Engineer: Which surface of the target does the binder cover?

Analyst: This antibody Fv covers a mostly helical face of the plasmid stabilization protein ParE from Mesorhizobium, where charged side chains surround hydrophobic ones. Structures and their effects on binding are all computed, and none has been tested experimentally.

Engineer: The target sequence is: MRHELTQPAERDIRDILRNSMQMFGPQQVRSYARIIERGLELVSEDPDRPGSIERDELAAGVRLLHLEIAARRRGGAAHCLYYMKGRLSDETIGVIVVRVLHERMEPRHRVIRALKNVARAKAGSPEIPDGDEPSSGPGSSFESS

The starting Fv is: VH: EVQLVESGGGLVKPGGSLKLSCTASGFTGLLSVDSWVRQTPEKRLEWVAFIKVSSGSTYYPDTVKGRFTISRDNAENTLYLQMSSLKSEDTAIYYCARIYARIEAYWGLGTTLTVSS VL: DIQMTQSPSSLSASLGGRVTITCKASQDIYDDLAWYQHKPGKGPRLLIHYASFLQPGIPSRFSGSGSGRDYSFSISNLEPEDVATYYCLQEYSLFSFGAGTKLELK

In silico complex, binder last:
């Protein structure tokens, strides 16, 4: 299957890589970018793959893949892909990556907001921004959401 | 290492069409964004087309929308810019660029398009 | 569309001197700002990415700073090879370039 990222998911990846640059430098950013890409490939190849988790309580059809599976070692990554099957921009059915969140982040509000923004974009409405409430510190997407 | 080579530039009359190619060698990741950027005779750099490798989504500024089409051939690792209804203000050096994961940027040396009556 | 306002449009400075170029974005771009050097007959050359990180091989006399909407680029100890046009580029949403700054030596 093909995949597409929501705008929040794209911002999540940007924020993850920016934080990795600030904390660890370009070599770590390259390594983590490859892990994220591998995760995207895994969910595109088999959206219902072993090791992915149903998260229908967030929204119908939502699944989670922990990126340590893409890193192929425990502790190799700290972020999760939240994704679902759906209609892509070219009208084909594929994988929509809704968010990419740190494993310690509470996903419900963030996933629901991103799905509302997808629905608003299809209807031609402006995106509803993420809240910037200071429940998190600076630096990472876990910190900035 | 990623290398980008543009080709297909030349002299075209107003109203004409031309297709530019950009052959890439080396790594292409899903987190890449490919773009065509032009340098005008006034030495301004202008973005003219943008494609996200992961989704195939394309974007254009109003100045070229409807006249230019960016596309990729993933099997050939080649980026294209199909241009039609060319105007004298499209005269420029056209560069292809690849930005990977917002940490790596690769640029070609450019190919020149001249639109002259 | 994100607009980049780059100042000044041209600079004239002496060898060994220091210059500063600024770019202001029309919205927050979260440090997704690059600085490029461009010389006739060559492709654009990336100097700084993420507002402040020097590309490998770029001399430390080049520096960048800023956040949010306001970004600065400086060259200290100017050398003859620094004669070029310099551009900021935001990469937060598509691409937007500043208008460029032509640097000349007196």
């Amino acid at each position: 299957m093909r995949h597409e990222l929501t705008q929040p998911a794209e911002r999540d990846i940007r924020d993850i890589l920016r934080n990795s640059m600030q904390m660890f430098g370009p070599q770590q950013v390259r390594s983590y970018a490859r892990i994220i890409e591998r995760g995207l490939e895994l969910v595109s190849e088999d959206p219902d793959r072993p090791g992915s988790i149903e998260r229908d309580e967030l929204a119908a059809g939502v699944r989670l893949l922990h990126l340590e599976i893409a890193a192929r070692r425990r502790g190799g990554a700290a972020h999760c892909l939240y994704y679902m099957k759906g209609r892509l921009s070219d009208e084909t059915i594929g994988v929509i990556v809704v968010r990419v969140l740190h494993e310690r982040m509470e996903p419900r509000h963030r996933v629901i907001r991103a799905l509302k923004n997808v629905a608003r974009a299809k209807a031609g409405s402006p995106e509803i921004p993420d809240g910037d409430e200071p429940s998190s510190g600076p630096g990472s997407s876990f910190e900035s959401s | 290492e990623v290398q980008l080579v543009e080709s297909g530039g030349g002299l075209v009359k107003p109203g004409g069409s031309l297709k530019l190619s950009c052959t890439a060698s080396g790594f292409t990741g899903l987190l890449s964004v490919d773009s065509w950027v032009r340098q005008t005779p006034e030495k301004r750099l202008e973005w003219v087309a943008f494609i996200k490798v992961s989704s195939g989504s394309t974007y254009y500024p109003d100045t070229v929308k409807g006249r230019f089409t960016i596309s990729r051939d993933n099997a050939e690792n080649t980026l294209y810019l199909q241009m039609s209804s060319l105007k004298s203000e499209d005269t420029a050096i056209y560069y292809c660029a690849r930005i990977y994961a917002r940490i790596e940027a690769y640029w070609g040396l450019g190919t020149t398009l001249t639109v002259s009556s | 569309d994100i607009q980049m306002t780059q100042s000044p449009s041209s600079l004239s400075a002496s060898l060994g001197g220091r210059v500063t170029i600024t770019c202001k974005a029309s919205q927050d771009i979260y440090d997704d700002l690059a600085w490029y050097q461009h010389k006739p007959g060559k492709g654009p050359r990336l100097l700084i990415h993420y507002a402040s990180f020097l590309q490998p091989g770029i001399p430390s006399r080049f520096s960048g700073s800023g956040s949010g909407r306001d970004y600065s680029f400086s060259i200290s100890n100017l050398e003859p090879e620094d004669v070029a046009t310099y551009y900021c580029l935001q990469e937060y949403s598509l691409f937007s370039f500043g208008a460029g700054t032509k640097l000349e030596l007196k």

I number sequentially along each chain, with HC for heavy and LC for light. What happens with HC p.Ile103Thr?

Analyst: This CDR-H3 isoleucine rests against the target's Val29 and Arg30. The variant ranks far lower than the starting design. No reliable pose emerges, which suggests that smaller, polar threonine cannot replace the hydrophobic packing.

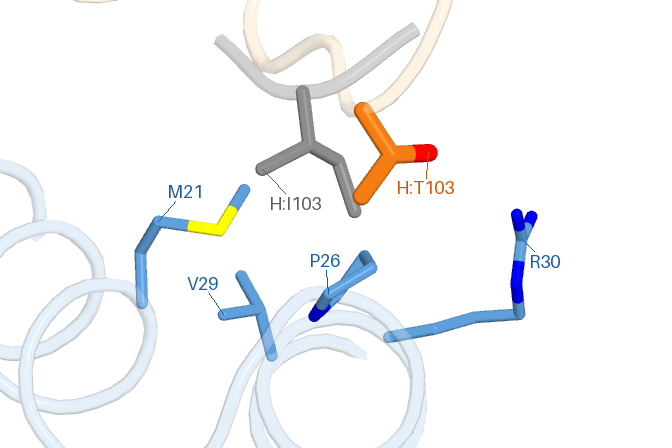
HC p.Ile103Thr, laid onto the earlier pose near Val29 and Arg30, with the old side chain gray, the new one orange and target residues blue. In every panel, a dashed line is a polar contact in that particular model; the text counts only contacts that most of the models share.

Engineer: And HC p.Ser57Arg?

Analyst: Ser57, in CDR-H2, has no consistent target contact. The ranking is essentially unchanged. Arginine reaches the target's Gln7 and HC Leu31 gains Ile36, but LC Tyr92 stops packing against Arg14, so gains and losses may cancel.

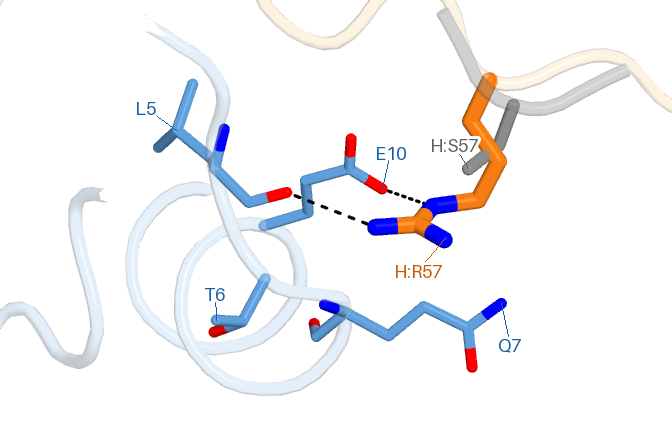
HC p.Ser57Arg near the target's Gln7 and Glu10, with the old binder laid onto the new pose.

Engineer: What about HC p.Phe27Arg?

Analyst: The CDR-H1 phenylalanine lies against the target's Arg34. This step is level with the running best. The new arginine puts a like charge near Arg34, perhaps offset as HC Leu31 meets Ile36 and LC Asp32 forms a salt bridge with Arg18.

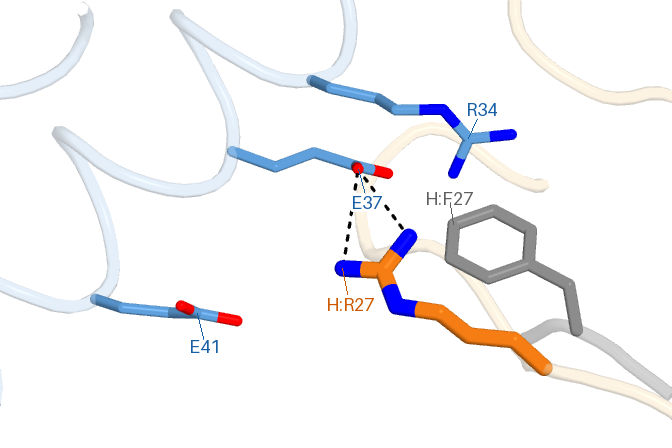
HC p.Phe27Arg beside the target's Arg34, Glu37 and Glu41.

Engineer: How does HC p.Tyr100Glu fare?

Analyst: Tyr100, in CDR-H3, packs against the target's Ala33 and Glu37 and hydrogen-bonds to the latter. By the score, glutamate is far inferior, and the pose becomes uncertain. Losing the ring and hydroxyl probably matters, and a negative charge near Glu37 may add to the cost.

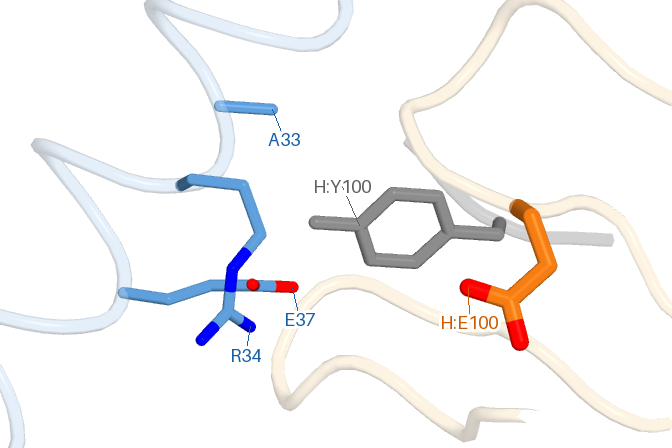
HC p.Tyr100Glu with the target's Ala33, Arg34 and Glu37.

Engineer: What does LC p.Tyr50His do?

Analyst: This CDR-L2 tyrosine touches the target's Arg18 and Met21. The variant ranks higher and becomes the running best. Histidine keeps only Met21. A smaller ring may fit more easily beside Arg18, though the contacts alone do not explain the gain.

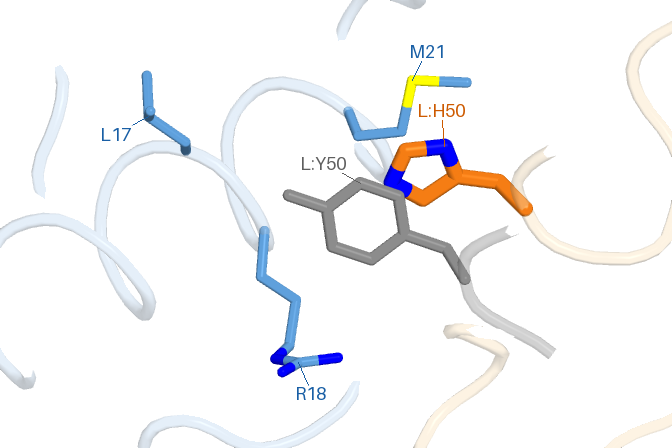
LC p.Tyr50His near the target's Leu17, Arg18 and Met21.

Engineer: On that background, LC p.Tyr30Arg?

Analyst: Tyr30, in CDR-L1, leans on the target's Arg18 and shares a backbone hydrogen bond with it. Arginine is superior by the score and is carried forward. It retains both interactions while placing positive charge near Arg18, and HC Arg102 now lies close to the similarly charged Arg14. These contacts offer no clear reason for the improvement.

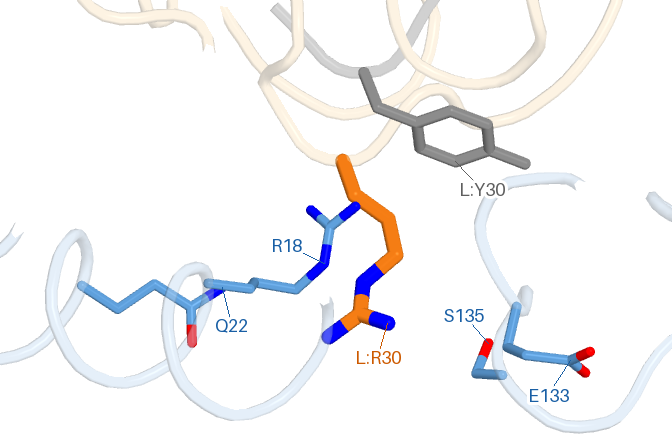
LC p.Tyr30Arg with the target's Arg18, Gln22, Glu133 and Ser135.

Engineer: And HC p.Ser54Asn?

Analyst: This CDR-H2 serine only grazes the target's His3 and Leu5. The ranking stays about where it is. Although the pose shifts, asparagine also just brushes them, so it seems to add little.

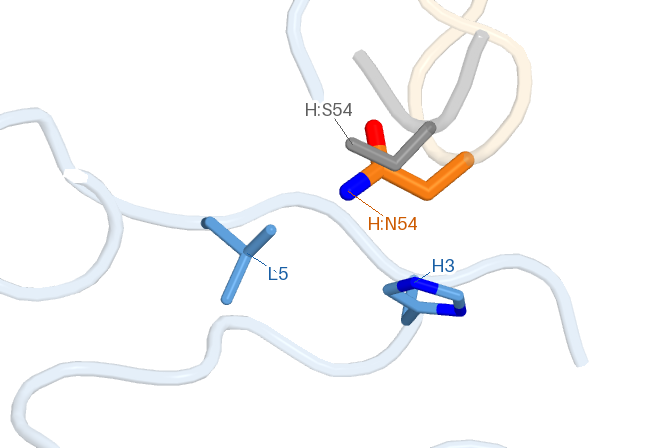
HC p.Ser54Asn beside the target's His3 and Leu5.

Engineer: What comes of LC p.Asp32Glu?

Analyst: Asp32, in CDR-L1, forms salt bridges with the target's Arg14 and Arg18. The substitution ranks lower than the running best. Glutamate keeps the bridges, but LC Arg30 no longer packs against Arg18. The extra methylene may disturb its neighbors despite preserving the charge.

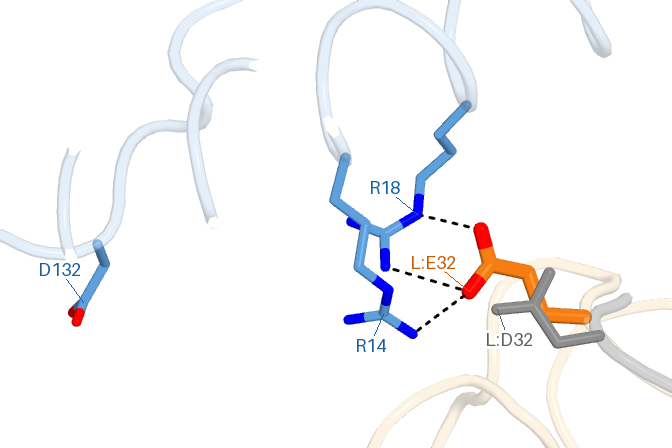
LC p.Asp32Glu with the target's Arg14, Arg18 and Asp132.

Engineer: What about HC p.Tyr100Leu?

Analyst: Again, this is the tyrosine that contacts the target's Ala33 and hydrogen-bonds to Glu37. The result ranks far lower. Leucine finds no lasting contact and the pose moves, with LC Glu91 gaining a backbone hydrogen bond to Arg14 and LC Arg30 losing its packing on Arg18. Since both an acid and a hydrophobe fall short, tyrosine's combination of ring and hydroxyl is probably what counts.

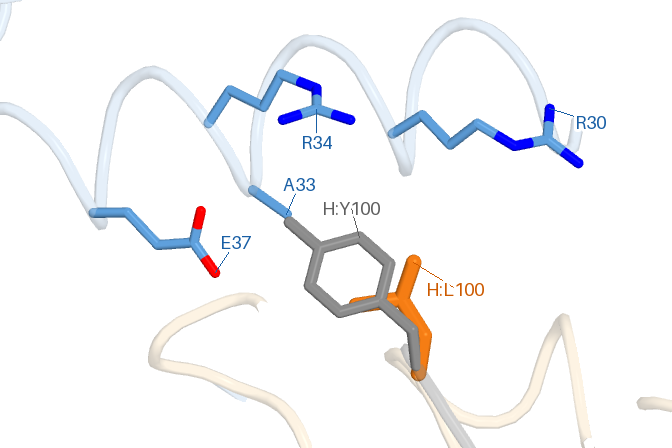
HC p.Tyr100Leu near the target's Ala33, Arg34 and Glu37.

Engineer: How does LC p.Tyr92Trp compare?

Analyst: In the running best, this CDR-L3 tyrosine rests on the target's Asp132. Tryptophan is inferior by the score. In a shifted pose, it has a backbone hydrogen bond with Arg14 and packs against Arg18, while LC Arg30 loses that packing. The larger ring may crowd its neighbor out.

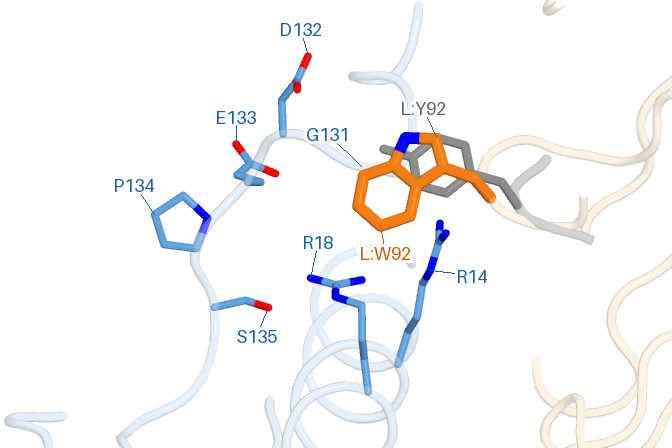
LC p.Tyr92Trp among the target's Arg14, Arg18 and Asp132.

Engineer: And HC p.Arg102Pro?

Analyst: This CDR-H3 arginine lies against the target's Arg14 despite their like charges. Proline ranks far lower. It scarcely reaches Arg14, and the binder repositions. HC Ser55 gains a backbone hydrogen bond to Arg2, but LC Asp32 loses its bridge to Arg18 and LC His49 leaves Pro26. Proline's constrained backbone may distort the loop, outweighing any relief from repulsion.

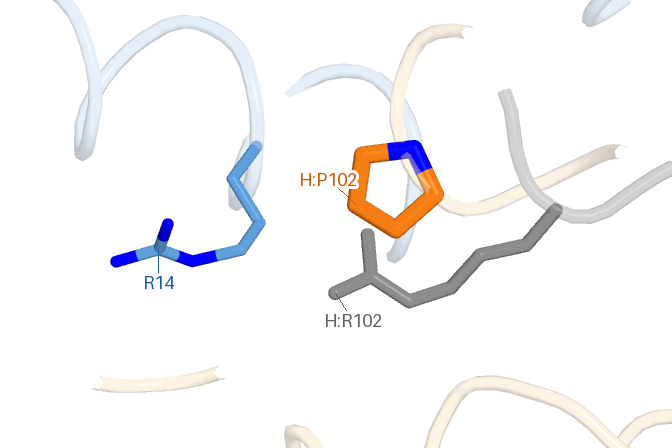
HC p.Arg102Pro beside the target's Arg14.

Engineer: What happens with LC p.Ser52Lys?

Analyst: Ser52, in CDR-L2, makes no regular contact with the target. The designs rank about equally. Lysine finds no partner either, which probably explains the tie, although HC Phe27 loses contact with Arg34.

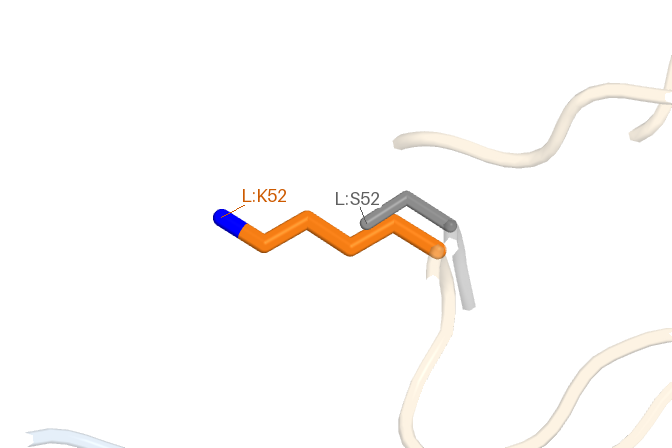
LC p.Ser52Lys, with no target residue close enough to draw.

Engineer: And its neighbor, LC p.Phe53Tyr?

Analyst: Phe53 sits against the target's Met21 and Pro26. By the score, the two are comparable. Tyrosine preserves that packing, so the ring appears to do the work with or without a hydroxyl.

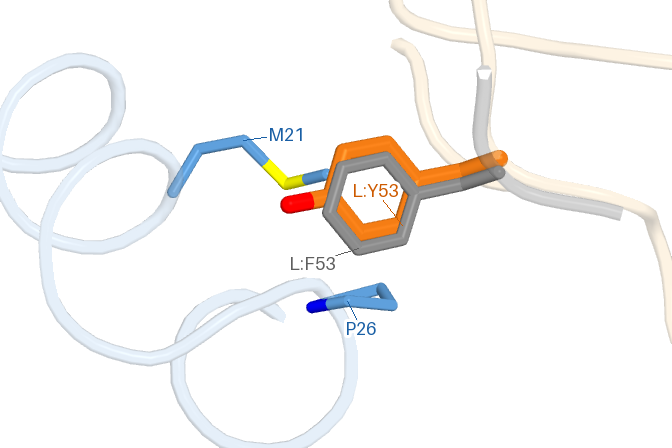
LC p.Phe53Tyr against the target's Met21 and Pro26.

Engineer: What does HC p.Ala101Val do?

Analyst: This CDR-H3 alanine makes only glancing contact with the target's Leu17 and Val29. Valine ranks higher and joins the running best. It packs against both and also reaches Ala33, so its added methyl groups likely fill a hydrophobic gap.

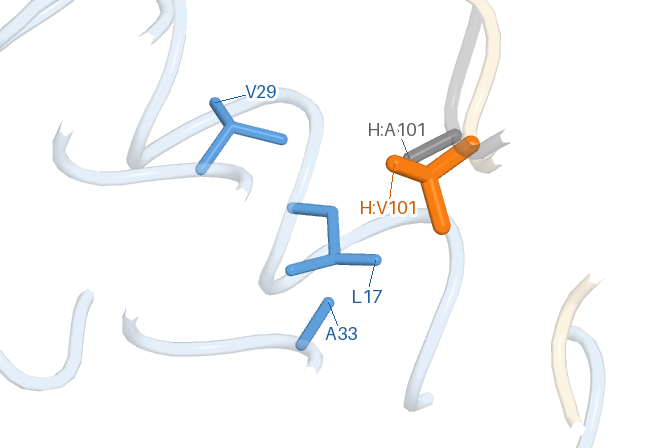
HC p.Ala101Val with the target's Leu17, Val29 and Ala33.

Engineer: Which design is best overall?

Analyst: The one combining LC p.Tyr50His, LC p.Tyr30Arg and HC p.Ala101Val. It ranks far higher than the start and has a confidently predicted interface.

Its sequence is: VH: EVQLVESGGGLVKPGGSLKLSCTASGFTGLLSVDSWVRQTPEKRLEWVAFIKVSSGSTYYPDTVKGRFTISRDNAENTLYLQMSSLKSEDTAIYYCARIYVRIEAYWGLGTTLTVSS VL: DIQMTQSPSSLSASLGGRVTITCKASQDIRDDLAWYQHKPGKGPRLLIHHASFLQPGIPSRFSGSGSGRDYSFSISNLEPEDVATYYCLQEYSLFSFGAGTKLELK

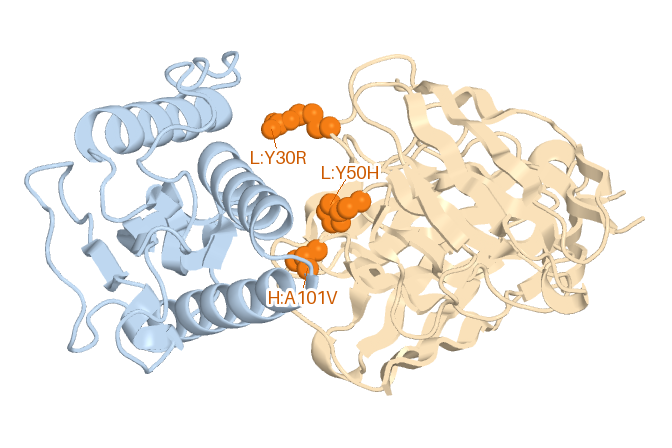
The final complex, with the target pale blue, the binder pale orange and the substituted side chains as orange spheres.

Engineer: So what does this target want from a binder?

Analyst: The predictions favor a CDR-H3 that fits the hydrophobic patch: valine at HC 101 against Leu17, Val29 and Ala33, isoleucine at HC 103 against Pro26, Val29 and Arg30, and tyrosine at HC 100 bonding to Glu37. HC Leu30 and Leu31 add packing and backbone hydrogen bonds to Glu37, though no step varies them.

Around that patch, the models pair LC Asp32 with the target's Arg14 and Arg18, HC Lys52 with Glu10, and HC Glu104 with Arg30. They prefer histidine at LC 50 and accept either phenylalanine or tyrosine at LC 53, both positions meeting Met21. They also favor arginine at LC 30 and HC 102, so nearby like charges need not be removed.

They disfavor glutamate or leucine at HC 100, proline at HC 102, threonine at HC 103, and larger side chains at LC 32 and LC 92 that disturb the packing around the target's Arg18.